Side-chain swaps in a nanobody against a Coprobacillus cateniformis heme-binding protein

This site on a heme-binding protein from Coprobacillus cateniformis mixes aromatic and aliphatic side chains with charged groups and exposed loop backbone. A binder has to cover the greasy parts without burying polar groups that lack a partner. Here the binder is a 116-residue nanobody, numbered sequentially along its chain. All structures are predictions, and every verdict on binding is computed from them rather than measured.

Target sequence, possibly one domain of the protein: MDYIQSHQLKSVGVRIVYKGLVIFQYLMDGKSEDIWLKRKERTVIESGHSSYYTFLHQDQYSTWIDNDNYTLGGGGFPITENQQVVGAICISGLKHDEDHQLIVEILRKLLKEDHL

Starting nanobody: EVQLVESGGGLVQAGGSLRLFCAASGFTVSDYDTAWLRQAPGKRREWVALITDDGDTYYADSVKDRFTISRDNAKNTVSLQMNSLKPEDTAIYFCARYEHGNAALWGQGTQVTVSS

Predicted complex (target, then binder):
């Protein structure tokens, strides 16, 4: 969360779900729409992949392309335990590929700096 | 007013070629991802190809190497060159403007019929 606040946070919303519970949610002032965060969450949970993966594989997700319950746009990323998706990290507010890349960069930075 | 209008459909023999056009009005086509989808009789619409705002292109496996999506920014159009057409390519072809990774604005479609 600090990374998001320090880099390009004026227009992003964040939602993190773990085992069915929203463990973090942040919406920027003037951004009252959480439907894209929920659509990204649903897409991740039901596909088993990032929402950007479904964008790159749209022929496998054709019935979702115009379905208001999903989004094939990037910005949803799975949380996995024991090879099972148990949650999602979702960012909304930028271009969909930039939303995806922001998650990837944050995760890459955490892996580099804080472990293991 | 914001709209998309498809043209260029028709009857063509198997093995032939056809070029479809999608004219955008009320917005700049290069600001968005644009896709072609098609709907065969009795089937749901399926995704065919997409060109991103940055000009990257993606294709369904069933049309890869036969179809080419392109964009003409000066004419504000997206086109689909269809080569080596097969009877299973028979469908109504729609172009769609994407928002947040979903098809949000649709044209009315143009019929393509490929005879054996």
């Amino acid at each position: 969360m600090d990374y998001i606040q320090s880099h390009q946070l004026k227009s992003v919303g964040v939602r993190i779900v773990y085992k069915g519970l929203v463990i973090f949610q942040y919406l920027m002032d003037g951004k009252s729409e959480d439907i894209w965060l929920k659509r990204k969450e649903r897409t991740v949970i039901e596909s088993g992949h990032s929402s950007y993966y479904t964008f790159l594989h749209q022929d496998q997700y054709s019935t979702w392309i115009d379905n208001d319950n999903y989004t094939l746009g990037g910005g949803g990323f799975p949380i996995t335990e024991n090879q099972q998706v148990v949650g999602a990290i979702c960012i909304s507010g930028l271009k969909h590929d930039e939303d995806h890349q922001l998650i990837v960069e944050i995760l890459r930075k955490l892996l580099k700096e804080d472990h293991l | 007013e914001v709209q998309l209008v498809e043209s260029g459909g028709g009857l063509v023999q198997a093995g032939g070629s056809l070029r479809l056009f999608c004219a955008a009005s009320g917005f700049t086509v290069s600001d968005y991802d644009t896709a072609w989808l098609r709907q065969a009789p009795g089937k749901r619409r399926e995704w065919v190809a997409l060109i991103t705002d940055d000009g990257d292109t993606y294709y369904a496996d069933s049309v890869k190497d036969r179809f080419t999506i392109s964009r003409d920014n000066a004419k504000n159009t997206v086109s689909l060159q269809m080569n080596s057409l097969k009877p299973e390519d028979t469908a109504i072809y729609f172009c769609a403007r994407y928002e947040h990774g979903n098809a949000a604005l649709w044209g009315q479609g143009t019929q393509v019929t490929v005879s054996s």

In the starting model, the nanobody's CDR3 runs along target loop residues Y70 to L72 and touches helical W36 and I65. CDR2 meets target F55, L56 and K95, while the framework lies against the target stretch from Q58 to D66. Each variant is built on the current lead, initially this design, and compared with it. Swapped residues always belong to the nanobody.

The first variant combines Y98->L, H100->E and A103->P in CDR3 and ranks far worse. In the lead, Y98 packs against target F55, Q58 and I65, H100 lies on target W36, and A103 makes a backbone hydrogen bond with target I65. The swaps remove aromatic rings and, through proline, a backbone NH. No reliable pose emerges, and the effects cannot be separated.

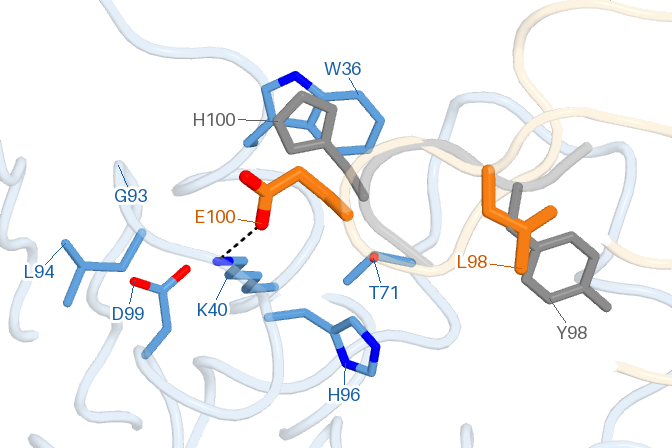
H100->E and Y98->L near target W36, T71 and H96, with old side chains in gray, new ones in orange and target residues in blue. Here and below, any dashes link polar atoms that lie close in one sampled model; only those that persist from model to model count as bonds in the text.

With A103->S alone, the design also ranks far worse and has no dependable pose. Serine could keep the backbone bond to target I65, so the old contact does not explain the drop. A small hydroxyl group may be poorly accommodated beside that hydrophobic residue.

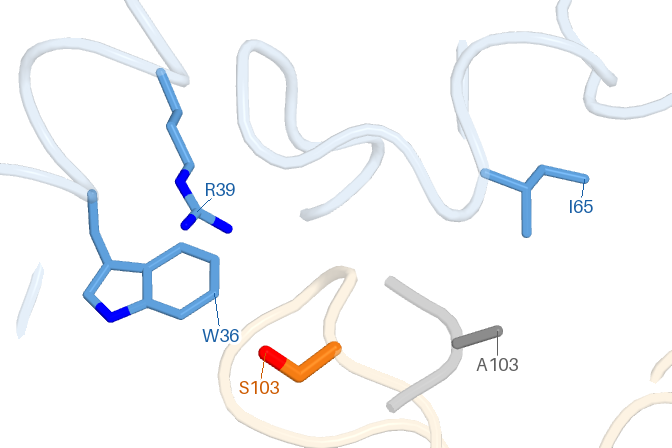
A103->S, laid onto the earlier design's pose, with target W36, R39 and I65.

Pairing L50->Y in CDR2 with Y98->L gives a far worse ranking. Both original residues rest on target F55, and the variant effectively exchanges their ring and branched chain. The complex can no longer be modelled with confidence, which suggests that the shapes around F55 are not interchangeable.

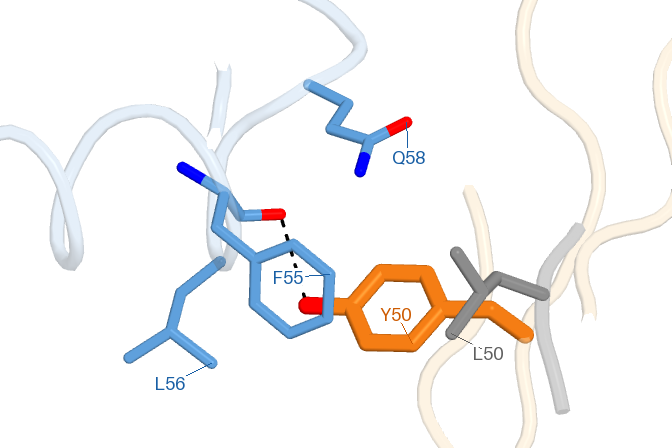
L50->Y with target F55, L56 and Q58.

The single swap L50->W ranks far worse as well. Leucine's contact with target F55 gives way to an uncertain pose. Tryptophan offers ample hydrophobic surface, so its bulk is the likelier problem, an inference that also fits tyrosine here.

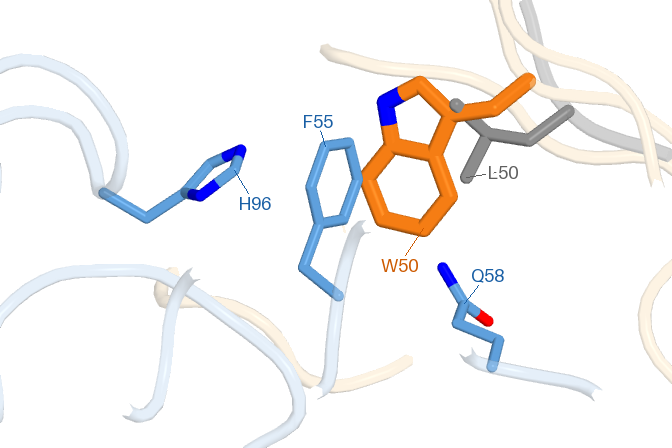
L50->W with target F55, Q58 and H96.

Y58->M in CDR2, together with Y98->L and N102->K in CDR3, ranks far worse. In the lead, nanobody Y58 covers target L56, and N102 hydrogen bonds to target T71 and the backbone of I65 and Y70. Lysine cannot mimic a compact amide and may be repelled by nearby target R39, but without a trustworthy pose the cause stays open.

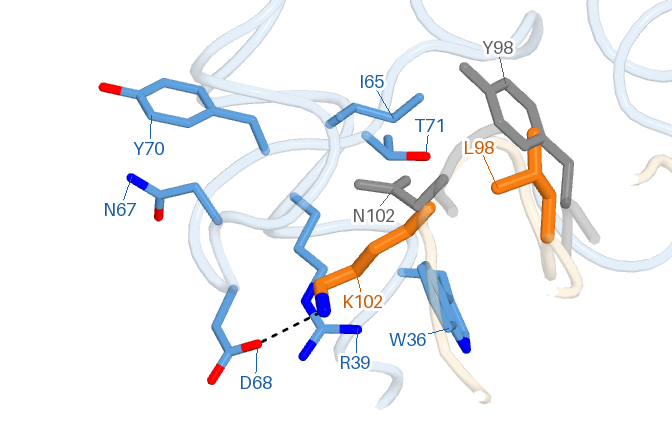
N102->K and Y98->L with target W36, R39, Y70 and T71.

A103->Y ranks better and becomes the current lead. Where alanine made a backbone bond, tyrosine packs on target I65 and hydrogen bonds to target Q58. Unlike serine, it can plausibly cover the hydrophobic residue while carrying its hydroxyl out to a partner. The surroundings adjust: nanobody Y98 now engages target L72, and framework R44 reaches target S62. Framework R45 loses its salt bridge to target D66, and W47 its hydrogen bonds to target Q58 and S62.

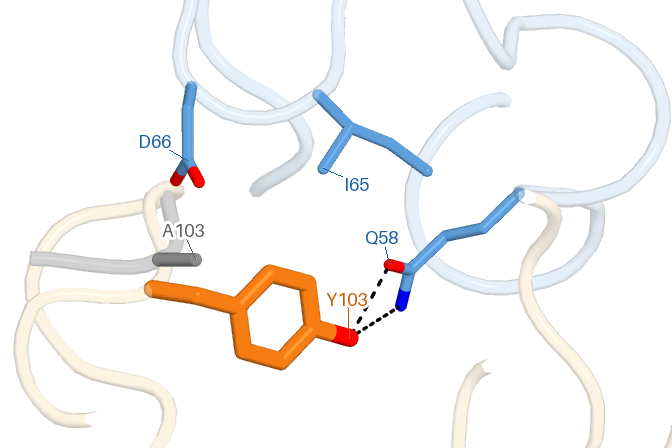
A103->Y with target Q58, I65 and D66.

Y98->F leaves the ranking about the same, and the lead stays. Phenylalanine keeps the packing on target F55, L72 and H96 and adds G73, but gives up the hydrogen bond to the L72 backbone. Nanobody D33 gains a bond to target H96. The hydroxyl seems dispensable when the ring remains.

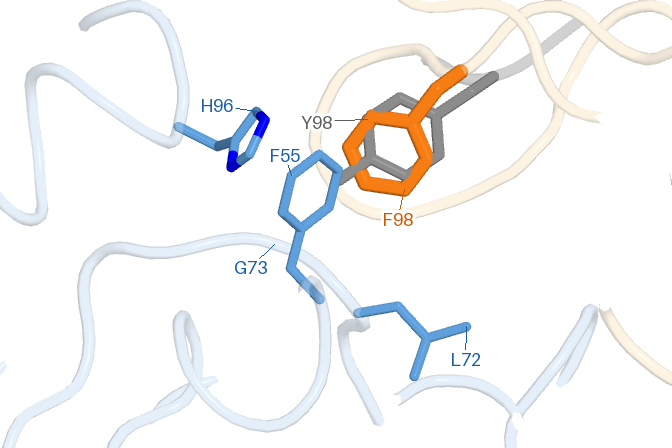
Y98->F with target F55, L72, G73 and H96.

Combining D33->I in CDR1 with Y98->T and Y103->L ranks far worse and yields no credible pose. D33 only grazes target F55 and H96 in the lead, whereas the tyrosines supply both packing and hydrogen bonds. Their loss is a plausible cause, though no swap is isolated.

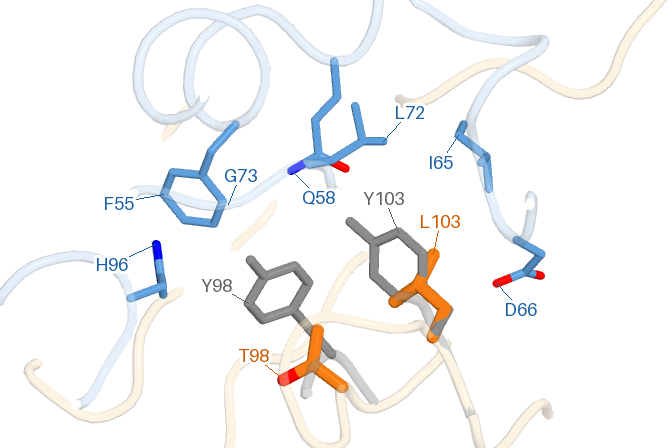
Y98->T and Y103->L, laid onto the earlier design's pose, with target F55, Q58, I65 and L72.

The CDR3 pair H100->R and N102->L ranks better, and both are carried forward. Histidine packed on target W36; arginine keeps that contact and adds a salt bridge to target E33, a hydrogen bond to S92 on a target strand, and a backbone bond to target T71. N102, by now only brushing the target, becomes a leucine lying against target W36 and D68. Fuller coverage of the tryptophan may help, although the credit belongs to the pair.

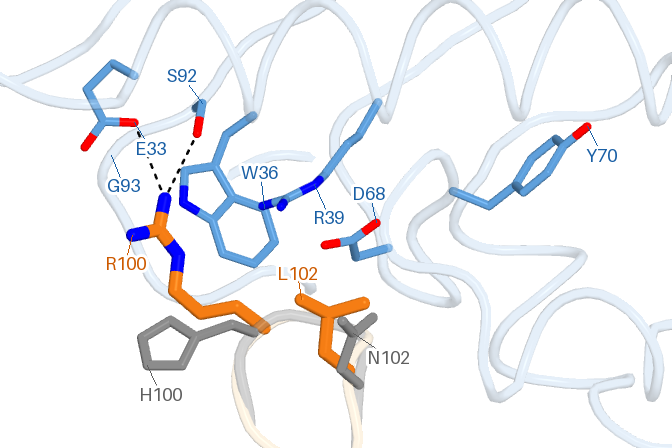
N102->L and H100->R with target E33, W36, D68 and S92.

Y98->L with L102->N ranks far worse. L98 retains target F55 but loses L72 and H96, including the backbone hydrogen bond. N102 still touches target W36 and bonds to T71 and the backbone of Y70 and L72, yet these polar contacts do not rescue the variant. Leucine probably fills the space at 98 less well than a flat ring.

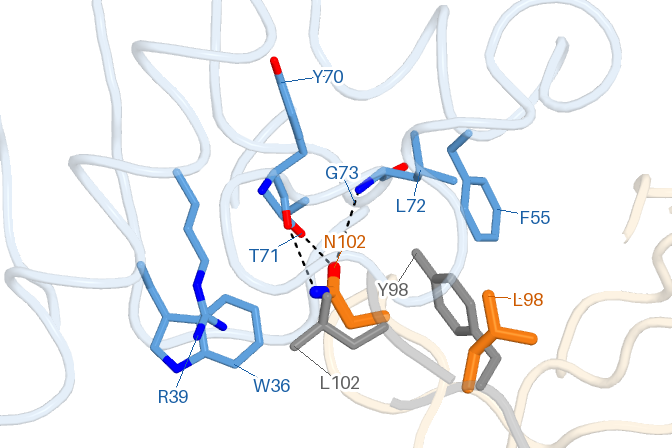
L102->N and Y98->L with target W36, F55, Y70, T71 and L72.

A variant with T34->I in CDR1, D56->K in CDR2 and L102->N ranks about level with the lead and is not kept. Positions 34 and 56 have no persistent target contact before or after. N102 trades leucine's packing for glancing contact with the target loop, and R100 loses its backbone bond to target T71. These losses do not account for the unchanged standing.

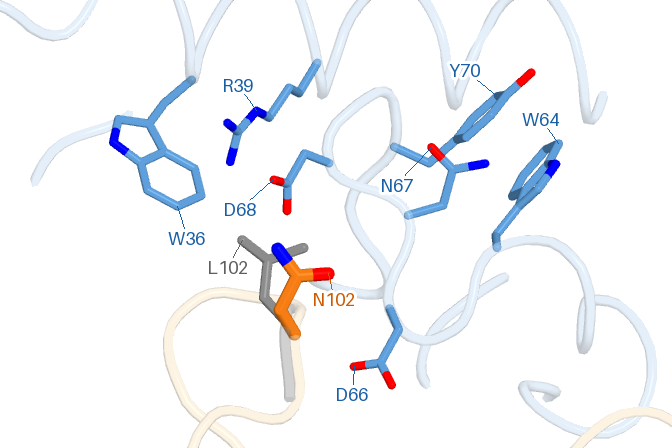
L102->N with target W36, R39, D68 and Y70.

The ranking is worse for Y58->M plus L102->I. Methionine touches target F55 and L56 just as tyrosine did, while isoleucine keeps target W36 but loses D68. Branching closer to the backbone may shorten the reach of residue 102, though the lost ring at 58 could also matter.

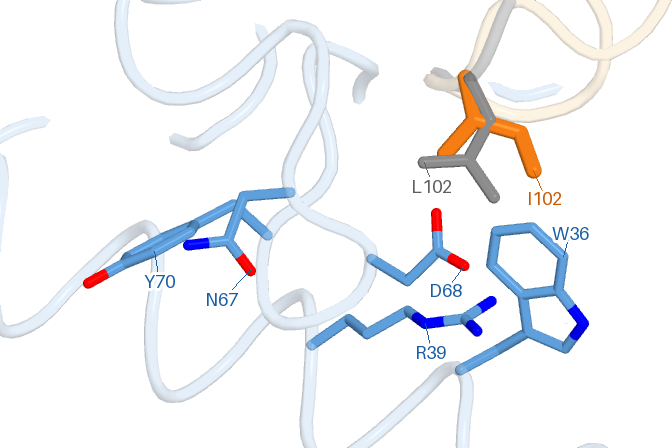
L102->I with target W36, R39 and D68.

L50->A and D53->E in CDR2, combined with Y98->E, rank far worse, with no convincing pose. Alanine shortens a side chain that rested on target F55, and E53 lengthens the salt-bridge partner of target K95. E98 puts a charge where a ring lay against target F55 and L72. Any of these could contribute.

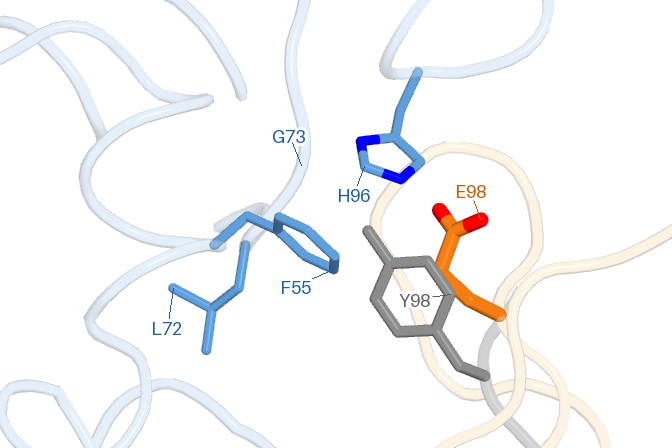
Y98->E with target F55, L72, G73 and H96.

Together, T34->I, T52->S in CDR2 and Y98->H rank better, and all three enter the lead. Neither 34 nor 52 makes lasting target contact in either form. Histidine preserves the packing on target F55 and H96 and the hydrogen bond to the L72 backbone, with a smaller ring that no longer packs on L72. Nanobody D33 gains a bond to target H96, but Y103 leaves target I65 and nanobody D54 approaches the like-charged target D97. This mixed picture does not pin the gain on any one swap.

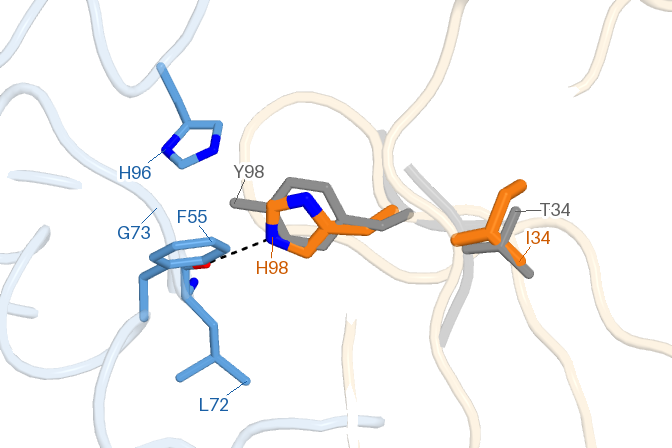
Y98->H and T34->I with target F55, L72, G73 and H96.

On its own, L102->N ranks worse. Asparagine stays on target W36 and hydrogen bonds to the target Y70 backbone, but loses the packing on D68. In this lead, leucine's nonpolar surface appears to be worth more than that bond. The earlier level result with N102 suggests that the cost depends on the other residues present.

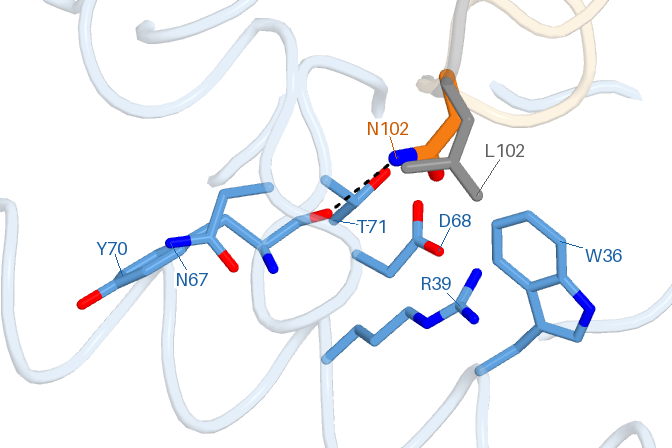
L102->N with target W36, D68, Y70 and T71.

D33->T with L102->I also ranks worse. Threonine exchanges the hydrogen bond to target H96 for packing on F55, from which nanobody Y58 withdraws, and nanobody D53 comes near the like-charged target D97. Isoleucine again holds target W36 without D68. That repeated loss fits a preference for leucine's shape, but I102 is not tested alone.

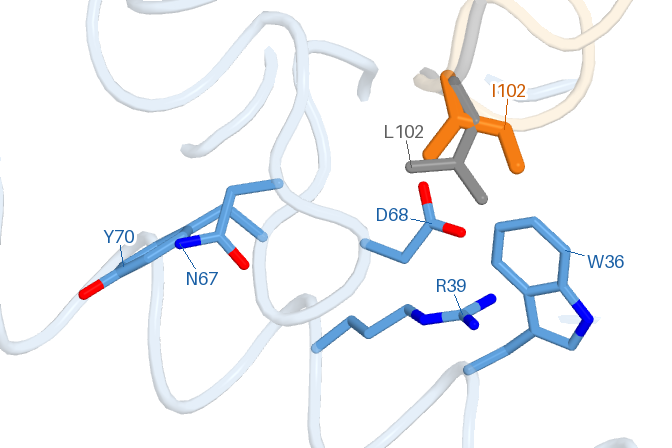
L102->I with target W36, R39 and D68.

For H98->V with R100->Y, the ranking is far worse. Valine loses all stable contact with the target. Tyrosine keeps target W36 and the T71 backbone bond but forfeits E33 and S92. Elsewhere, nanobody R45 and L102 let go of target D66 and D68, while Y103 regains target I65. The vacated space at 98 is a likely contributor.

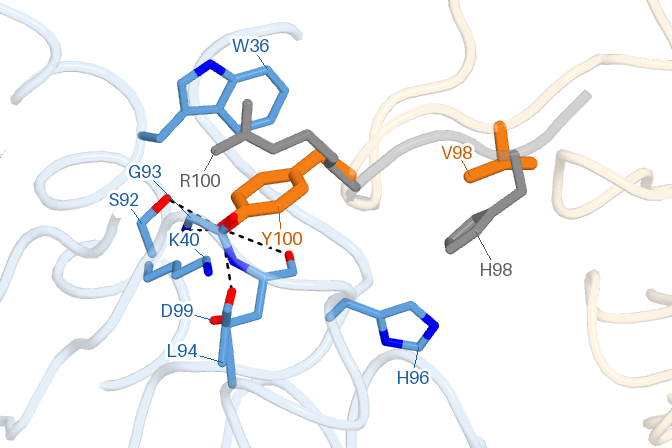
R100->Y and H98->V with target W36, S92, G93 and H96.

R100->Q ranks about the same, leaving the lead in place. Glutamine loses the links to target E33 and S92, yet keeps W36 and the T71 backbone bond, packs on target K95 and bonds to the target H96 backbone. The salt bridge thus appears replaceable by other contacts from a long polar side chain.

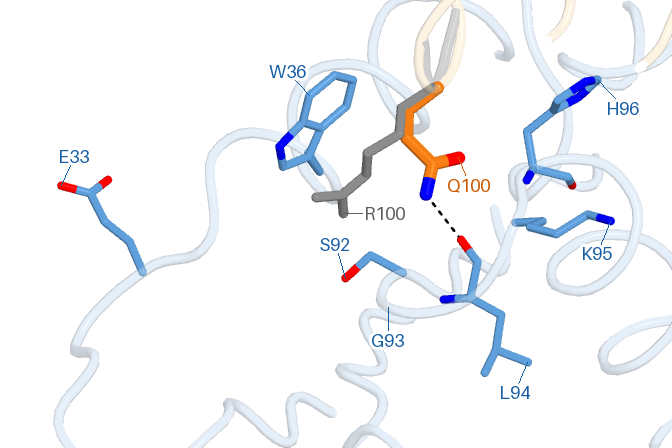
R100->Q with target E33, W36, K95 and H96.

The best design overall carries T34->I, T52->S, Y98->H, H100->R, N102->L and A103->Y. It ranks far better than the start, and its interface is predicted with confidence.

Final nanobody: EVQLVESGGGLVQAGGSLRLFCAASGFTVSDYDIAWLRQAPGKRREWVALISDDGDTYYADSVKDRFTISRDNAKNTVSLQMNSLKPEDTAIYFCARHERGLYALWGQGTQVTVSS

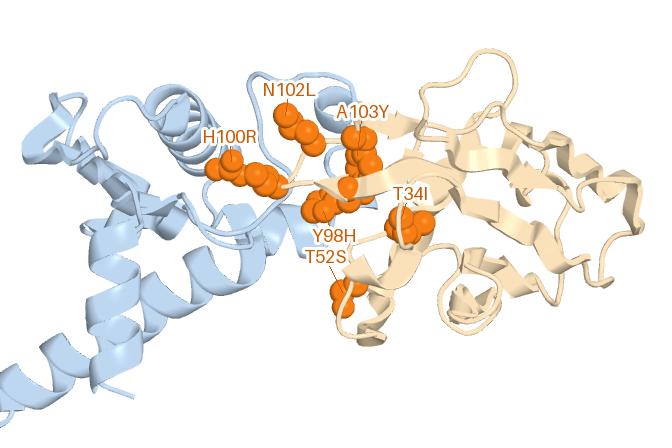
The final complex, with the target in pale blue, the nanobody in pale orange and side chains that differ from the start as orange spheres.

The predictions favor a binder whose CDR3 covers target W36 and F55 while hydrogen bonding to the backbone of the target loop around T71 and L72. Position 98 suits a flat ring: histidine is in the best design, and tyrosine and phenylalanine perform alike. Position 100 suits a long polar side chain, arginine or glutamine, lying on target W36. Leucine is preferred beside it at 102, and tyrosine at 103, where it reaches target Q58. Outside CDR3, the favored design keeps L50 and Y58 on target F55, D33 bonded to target H96, and D53 and D54 paired with target K95. Its framework contributes L37 and W106 on target I65, W47 on target Q58 and D59, and R45 against target D66, all untested by swaps.

The clearest choices to avoid, each tested singly, are tryptophan at 50, serine at 103 and, less severely, asparagine at 102. Every variant without a ring at 98 ranks far worse, and both with isoleucine at 102 rank worse, although other swaps always accompany these changes.